User: The target is a nucleotidyltransferase domain-containing protein from Blautia, possibly just one domain of it, and the binder is a nanobody.

Target sequence: MSKLMQDLIEEYVEAIKKIYGSHVRQIILYGSYARGDFRPDSDVDIMILVDMSDLELKAYAQQLSYMTYDFNMDNDLDIKPIAKSEEMESLF

Starting nanobody: QVQLVESGGGVVQAGGSLRLSCAASGSILSNYDMAWYRQAPGNVRRLVAAIGRDGSETNYEDSVRGRFTISRDNAENTVSLQMNSLKPEDTAIYYCNVGHPYVNIIYIDGSWGQGTQVTVSS

Folding the sequences together gives this model.
Amino acid sequence: MSKLMQDLIEEYVEAIKKIYGSHVRQIILYGSYARGDFRPDSDVDIMILVDMSDLELKAYAQQLSYMTYDFNMDNDLDIKPIAKSEEMESLF
Amino acid sequence: QVQLVESGGGVVQAGGSLRLSCAASGSILSNYDMAWYRQAPGNVRRLVAAIGRDGSETNYEDSVRGRFTISRDNAENTVSLQMNSLKPEDTAIYYCNVGHPYVNIIYIDGSWGQGTQVTVSS
Repeated sequence: MSKLMQDLIEEYVEAIKKIYGSHVRQIILYGSYARGDFRPDSDVDIMILVDMSDLELKAYAQQLSYMTYDFNMDNDLDIKPIAKSEEMESLF
Repeated sequence: QVQLVESGGGVVQAGGSLRLSCAASGSILSNYDMAWYRQAPGNVRRLVAAIGRDGSETNYEDSVRGRFTISRDNAENTVSLQMNSLKPEDTAIYYCNVGHPYVNIIYIDGSWGQGTQVTVSS
């Protein structure tokens, strides 16, 4: 993955942290970008694990969607985020 | 709360070898996929190697493939990183945490150990 792409993903991670604050537990890159077999038009698959209930998580969905849309348009990317509740069982 | 303890770092000449070890208190590591990460000065923490919970699946960052070997000993409740043919660019603080051979955890909040320093002089 190029230095430019790595920098963009880091910027996106910081934007996620602004939305969810201290609730963010993990951010996971998966799919073709994690495997290294991506094409130029491949989705950037990102899972966001947060320490809140599924009901609370709904309150952030629109903000995540609008931020991601703007980020994708500004950087010519196709990030596909999925936010999921993570029950707190230590880091494991 | 699990505490992760990394050990085995040190100062070594280029071309040398080190073996890092990771232990946890309060948890059984064999229940988890695990990984080694490293952080060089001025850089973010990045994945180095990952190993599946049964030890059969491994993955490596390209710059260490063929030089580093991740392993686990579930009877000893440890995860290790054998580092051979070390280069100055391998200089970093090395950390262990949860990880997966086929996904890339790009952010983990919570319990990181203090890490173990590896310094490779030329």

Where is the binding site?

Model: It takes in the target's strand from R25 to L29, helix residues such as Q6, E10, V13 and K17, and L91 and F92 at the end of the chain. The nanobody's CDR3 runs along that strand, making backbone hydrogen bonds, while framework residues V44 and R46 meet the helix. Numbering is sequential along each chain, with no antibody scheme. All structures and binding effects here are computed rather than measured, so they may be mistaken.

User: Let's compare each variant with the parent, the best design so far. What does I106->L do in CDR3?

Model: It is predicted to boost binding. The isoleucine packs against the target's V13, I27 and L29 and forms a backbone hydrogen bond with I27. Leucine keeps all of that and also reaches I9. It branches farther from the backbone, which probably suits the shape of this hydrophobic patch. L106 is carried forward.

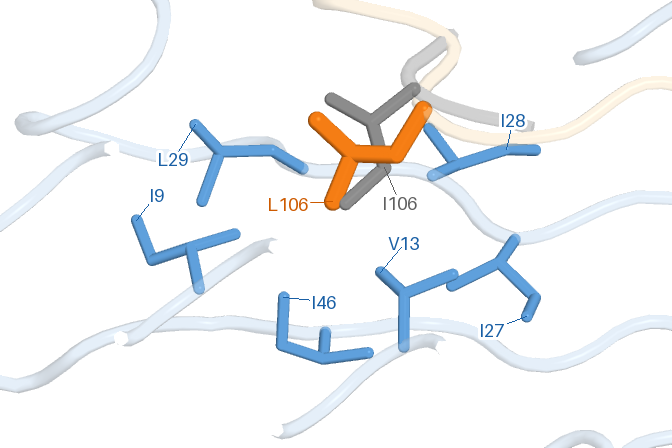
Position 106 in I106->L, with the old side chain gray, the new one orange, and target residues including I9, V13, I27 and L29 blue. These views use one predicted model apiece and draw its polar contacts as dashes; the discussion ignores those that don't recur across predictions.

User: And H100->V, earlier in the same loop?

Model: That variant is a far poorer predicted binder, with no reliable placement on the target. H100 has no persistent target contact, so the contacts don't explain the loss. The histidine may help shape CDR3.

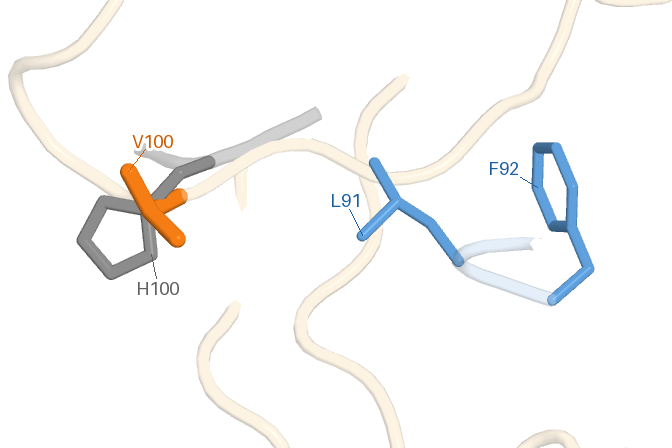
H100->V, shown with the target's L91 and F92.

User: What about V103->P in CDR3?

Model: The modelled interaction gets much weaker, and the binding position becomes uncertain. V103 rests against the target's I28 and Y30, just before the nanobody starts pairing with the strand. Proline restricts the backbone and lacks an amide hydrogen, either of which could disturb that approach.

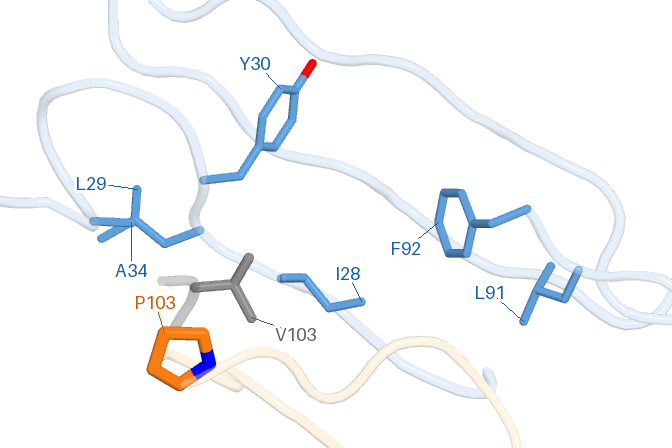
V103->P, with target residues including I28, L29 and Y30.

User: How does Y107->E fare, farther along CDR3?

Model: It is predicted to diminish binding sharply. The tyrosine lies against the target's K17, V24 and I27, with backbone hydrogen bonding to I27, whereas the variant finds no convincing pose. Glutamate might seem a good partner for K17, but it probably cannot replace a broad ring on this largely nonpolar surface.

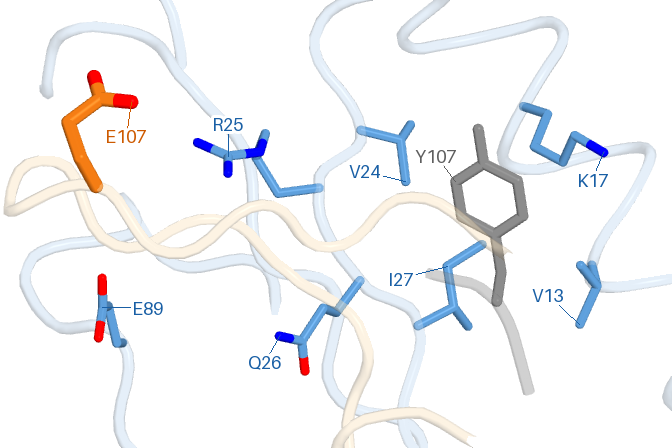
Y107->E laid onto the parent's pose, with target residues including K17, V24 and I27.

User: Suppose Y32->P in CDR1 comes together with N104->I in CDR3.

Model: The pair makes a poorer predicted binder. Position 32 has no steady target contact before or after. I104 keeps the asparagine's packing and backbone hydrogen bond with the target's L29 and adds A34. Elsewhere, the nanobody's I108 picks up Q26, while V103 loses Y30. Either substitution could be responsible for the decline.

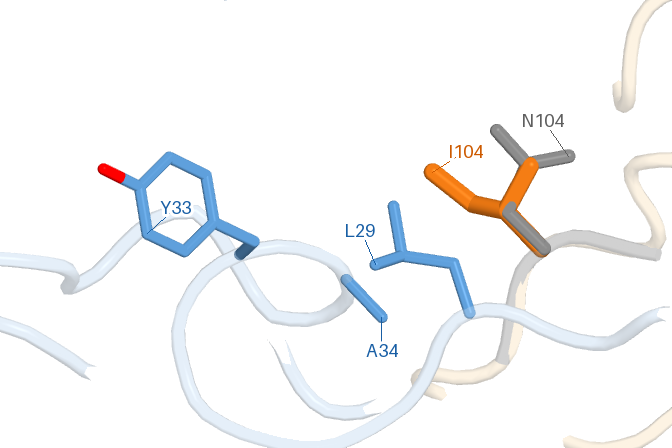
N104->I, shown with the target's L29, Y33 and A34.

User: What happens with G99->R in CDR3?

Model: Predicted binding is greatly diminished, and no dependable pose emerges. G99 makes no lasting contact with the target. Glycine fits tight spaces and allows unusual backbone angles, so a long, charged arginine may crowd or reshape the loop.

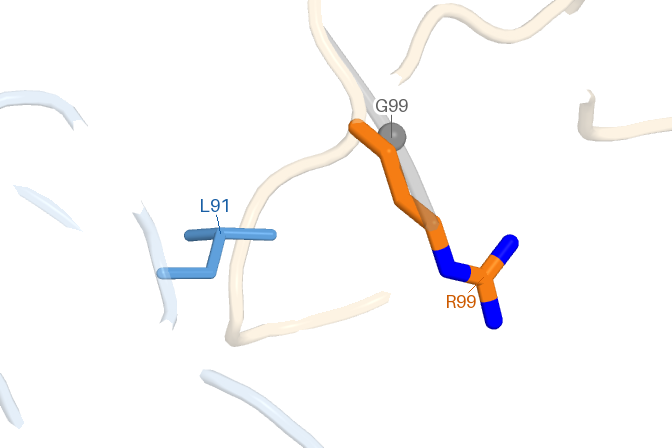
G99->R superimposed on the parent's pose, with the target's L91.

User: And D109->Q, toward the end of CDR3?

Model: The modelled interaction gets stronger. Aspartate has a salt bridge, packing and a backbone hydrogen bond with the target's R25. Glutamine trades the salt bridge for a hydrogen bond to R25 and keeps the rest. It also packs against V24 and hydrogen bonds to the backbone of S22 and V24. Its longer reach and its amide, which can donate hydrogen bonds, plausibly make up for the lost charge. Q109 joins the parent.

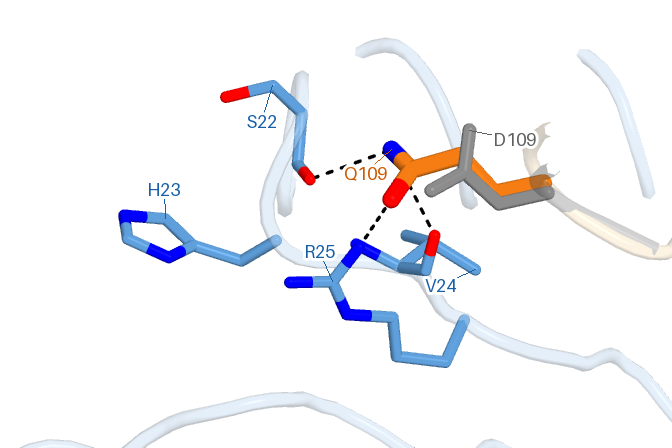
D109->Q, shown with the target's S22, H23, V24 and R25.

User: What does I105->V do, in the middle of CDR3?

Model: It is predicted to diminish binding. I105 packs against the target's I28, whereas valine, one carbon smaller, only grazes Q26, I27 and I28. The extra length seems necessary for close hydrophobic contact, so I105 stays.

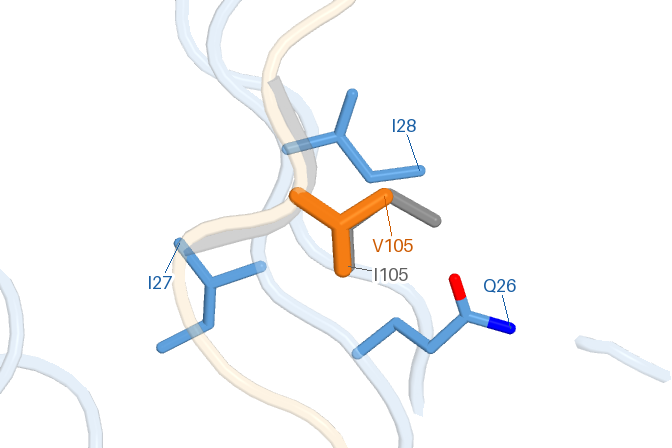
I105->V, shown with the target's Q26, I27 and I28.

User: How about Y102->M, also in CDR3?

Model: This variant is a better predicted binder and becomes the parent. Both side chains merely brush the target's A34, so the contacts offer no clear reason. Flexible methionine may simply be easier to accommodate than a rigid ring.

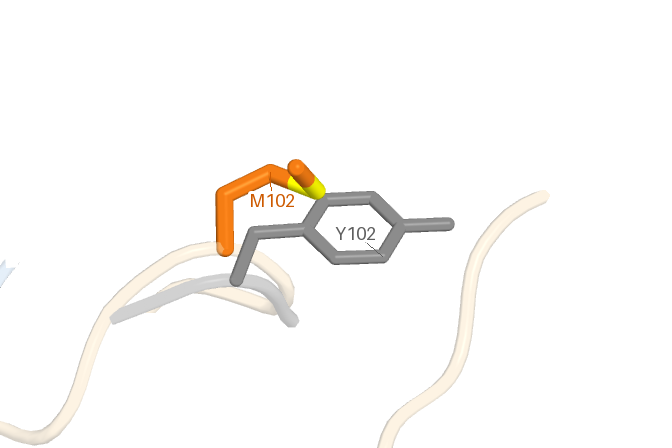
Y102->M, with no target residue near enough to be drawn.

User: What is the effect of S111->F at the base of CDR3?

Model: The modelled interaction becomes far weaker. Neither serine nor phenylalanine holds a steady target contact, but the nanobody's I105 loses its packing against the target's I28. The bulky ring may shift the loop, doing its harm indirectly.

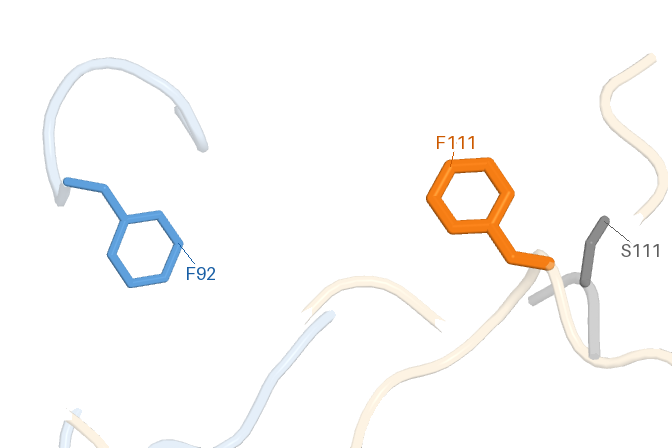
S111->F, shown with the target's F92.

User: What about Y32->K in CDR1 with V98->K in CDR3?

Model: Together they are predicted to boost binding. Y32 only skims the target's L91, while K32 packs against F92. V98 contacts both L91 and F92, and K98 retains just F92. The nanobody's I105 also loses contact with Q26. Lysine's long hydrocarbon stem can lie against an aromatic ring while its charge stays exposed, which may suit this spot. This variant cannot apportion the credit, and both lysines are kept.

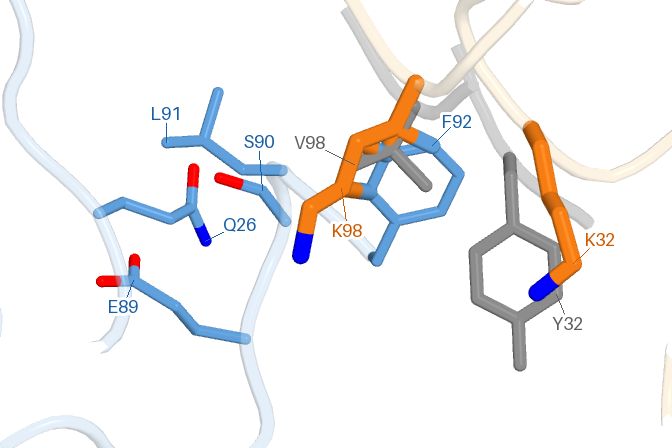
Y32->K and V98->K, with target residues including Q26, L91 and F92.

User: Back at position 107, what does Y107->F do?

Model: Predicted binding is essentially unchanged. Phenylalanine keeps the packing with the target's K17, V24 and I27 and the backbone bond to I27, and the nanobody's V103 gains contact with Y30. Alongside the glutamate result, this suggests that the ring matters and the hydroxyl is dispensable. The parent retains Y107.

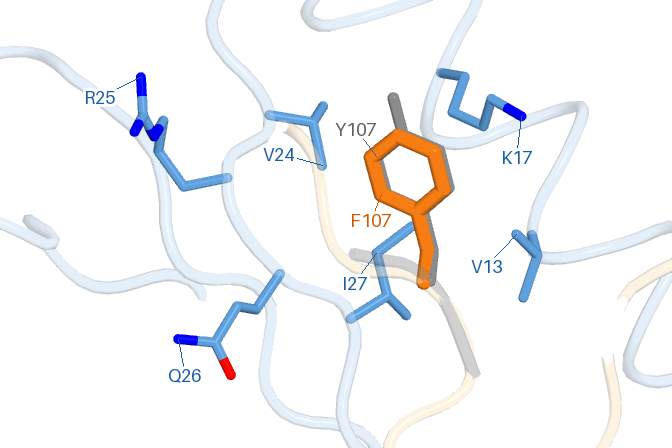
Y107->F, with target residues including K17, V24 and I27.

User: And N104->F on its own?

Model: It makes a much poorer predicted binder. Like isoleucine earlier, phenylalanine preserves the packing and backbone bond with the target's L29 and adds A34. However, the nanobody's M102 loses a contact it has in the parent with R35, and I105 loses I28. A bulky hydrophobic group here may gain its contact by displacing its neighbors.

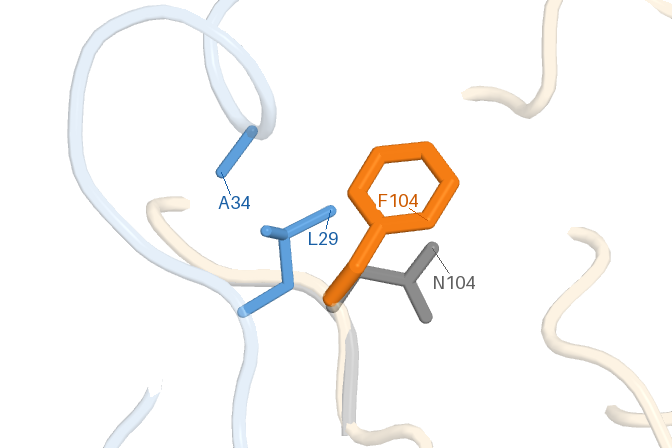
N104->F, shown with the target's L29 and A34.

User: What if K98->L and G99->L are combined in CDR3?

Model: The modelled interaction weakens drastically, leaving no trustworthy pose. In the parent, K98 lies against the target's F92 and G99 has no steady contact. The result fits the idea from G99->R that position 99 needs to be small, though losing the lysine could also contribute.

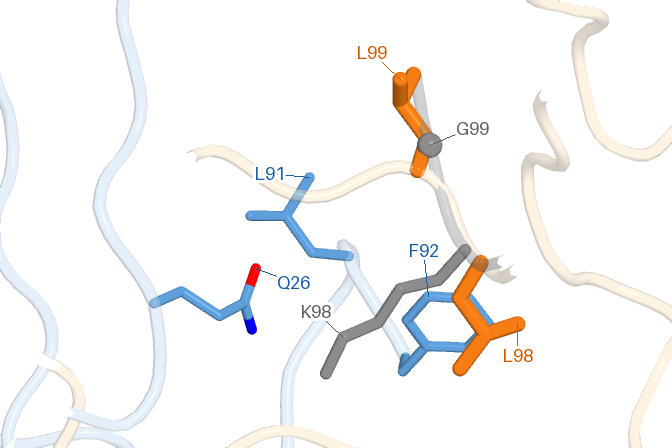
K98->L and G99->L overlaid on the parent's pose, with the target's Q26, L91 and F92.

User: What does Q109->D, restoring the original residue, do?

Model: The modelled interaction stays about the same. Aspartate recovers the salt bridge with the target's R25 and keeps the packing and backbone bond there, but gives up the contacts with S22 and V24. The nanobody's K32 also loses F92. Glutamine's earlier advantage therefore may depend on the surrounding sequence. Q109 remains in the parent.

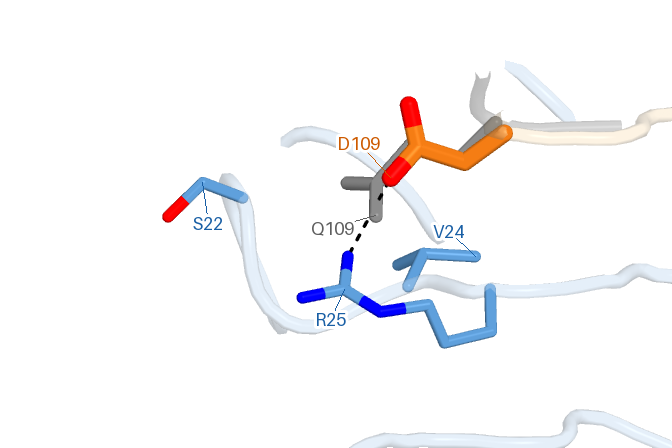
Q109->D, shown with the target's S22, V24 and R25.

User: Over in CDR2, how does N59->V fare?

Model: It is predicted to diminish binding. Asparagine makes only glancing contact with the target's A34, valine has no steady contact, and the nanobody's V103 gains Y30. These small shifts don't account for the decline, though a polar side chain may suit this peripheral position better.

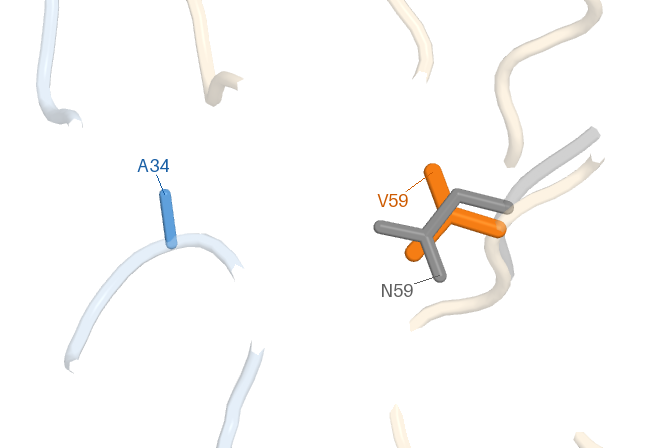
N59->V, shown with the target's A34.

User: And reverting K98->V while leaving K32 in place?

Model: That gives a poorer predicted binder. K98 packs against the target's F92, whereas valine just brushes Q26. The nanobody's R46 loses a salt bridge with D7, although it gains packing with Q6, and V103 and I105 pick up Y30 and Q26. This isolates a benefit from K98 when K32 is present, while the contribution of K32 itself remains unknown.

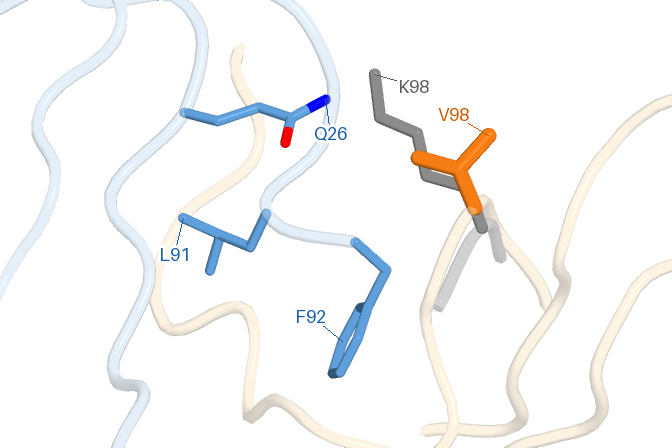
K98->V, shown with the target's Q26, L91 and F92.

User: What does D33->A do in CDR1?

Model: It leaves predicted binding roughly level, and the parent is retained. Neither residue has a steady target contact. The nanobody's K32 and K98 both lose their packing against the target's F92 without an evident penalty, so that contact may not be the whole reason K98 helps.

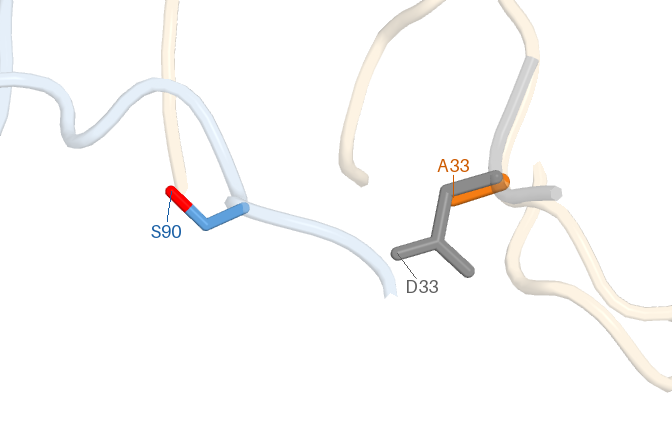
D33->A, shown with the target's S90.

User: How about N97->K with V103->D, both in CDR3?

Model: The pair is predicted to diminish binding severely, and the nanobody has no well-defined placement. In the parent, N97 barely reaches the target's F92 and V103 packs against I28. A carboxylate beside that hydrophobic residue is probably costly, but the new lysine could be at fault too.

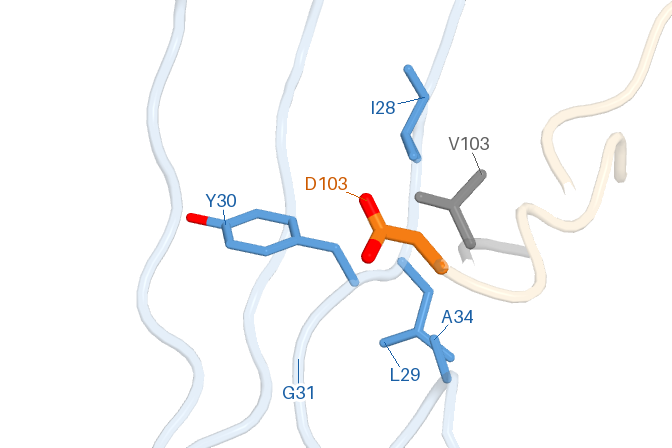
V103->D laid onto the parent's pose, with target residues including I28, L29 and Y30.

User: Which design comes out best overall?

Model: The one carrying Y32->K, V98->K, Y102->M, I106->L and D109->Q. It is a far better predicted binder than the starting nanobody, and its interface is modelled with confidence.

Final nanobody: QVQLVESGGGVVQAGGSLRLSCAASGSILSNKDMAWYRQAPGNVRRLVAAIGRDGSETNYEDSVRGRFTISRDNAENTVSLQMNSLKPEDTAIYYCNKGHPMVNILYIQGSWGQGTQVTVSS

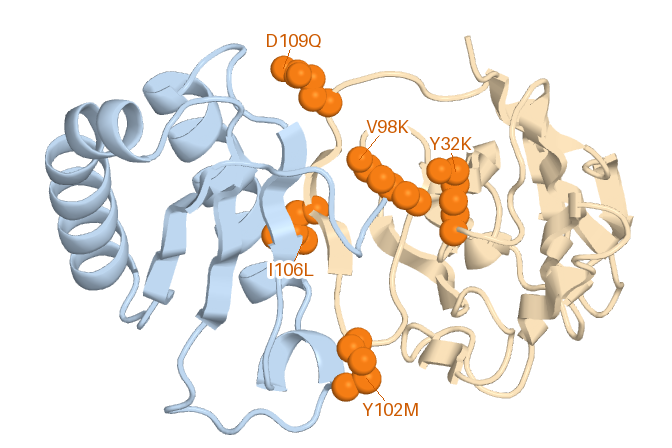
The whole final complex, with the target pale blue, the nanobody pale orange, and side chains that differ from the start as orange spheres.

User: So what does this target want from a binder?

Model: The predictions favor a CDR3 that pairs with the target's strand, with backbone hydrogen bonds from nanobody positions 104, 107 and 109 to L29, I27 and R25, and another from 106 to I27. Along it, they favor V103 and I105 against the target's I28, leucine at 106 in the patch of I9, V13, I27 and L29, and an aromatic ring at 107 against K17, V24 and I27. Position 104 does best as asparagine, and 109 accepts glutamine or aspartate beside R25.

Around that core, they favor methionine at 102, near the target's R35, and lysine at 98, which lies against F92 along with the nanobody's K32 and M34. Framework residue V44 packs against the target's E10, and R46 bonds with Q6, D7 and E10, though neither position is varied.

The predictions argue against proline at 103, bulky hydrophobic groups at 104, a shorter side chain at 105, glutamate at 107 and valine at 59. They also favor leaving G99, H100 and S111 alone: none holds a steady target contact, yet the replacements tried all greatly weaken the modelled interaction, perhaps by changing the loop's shape.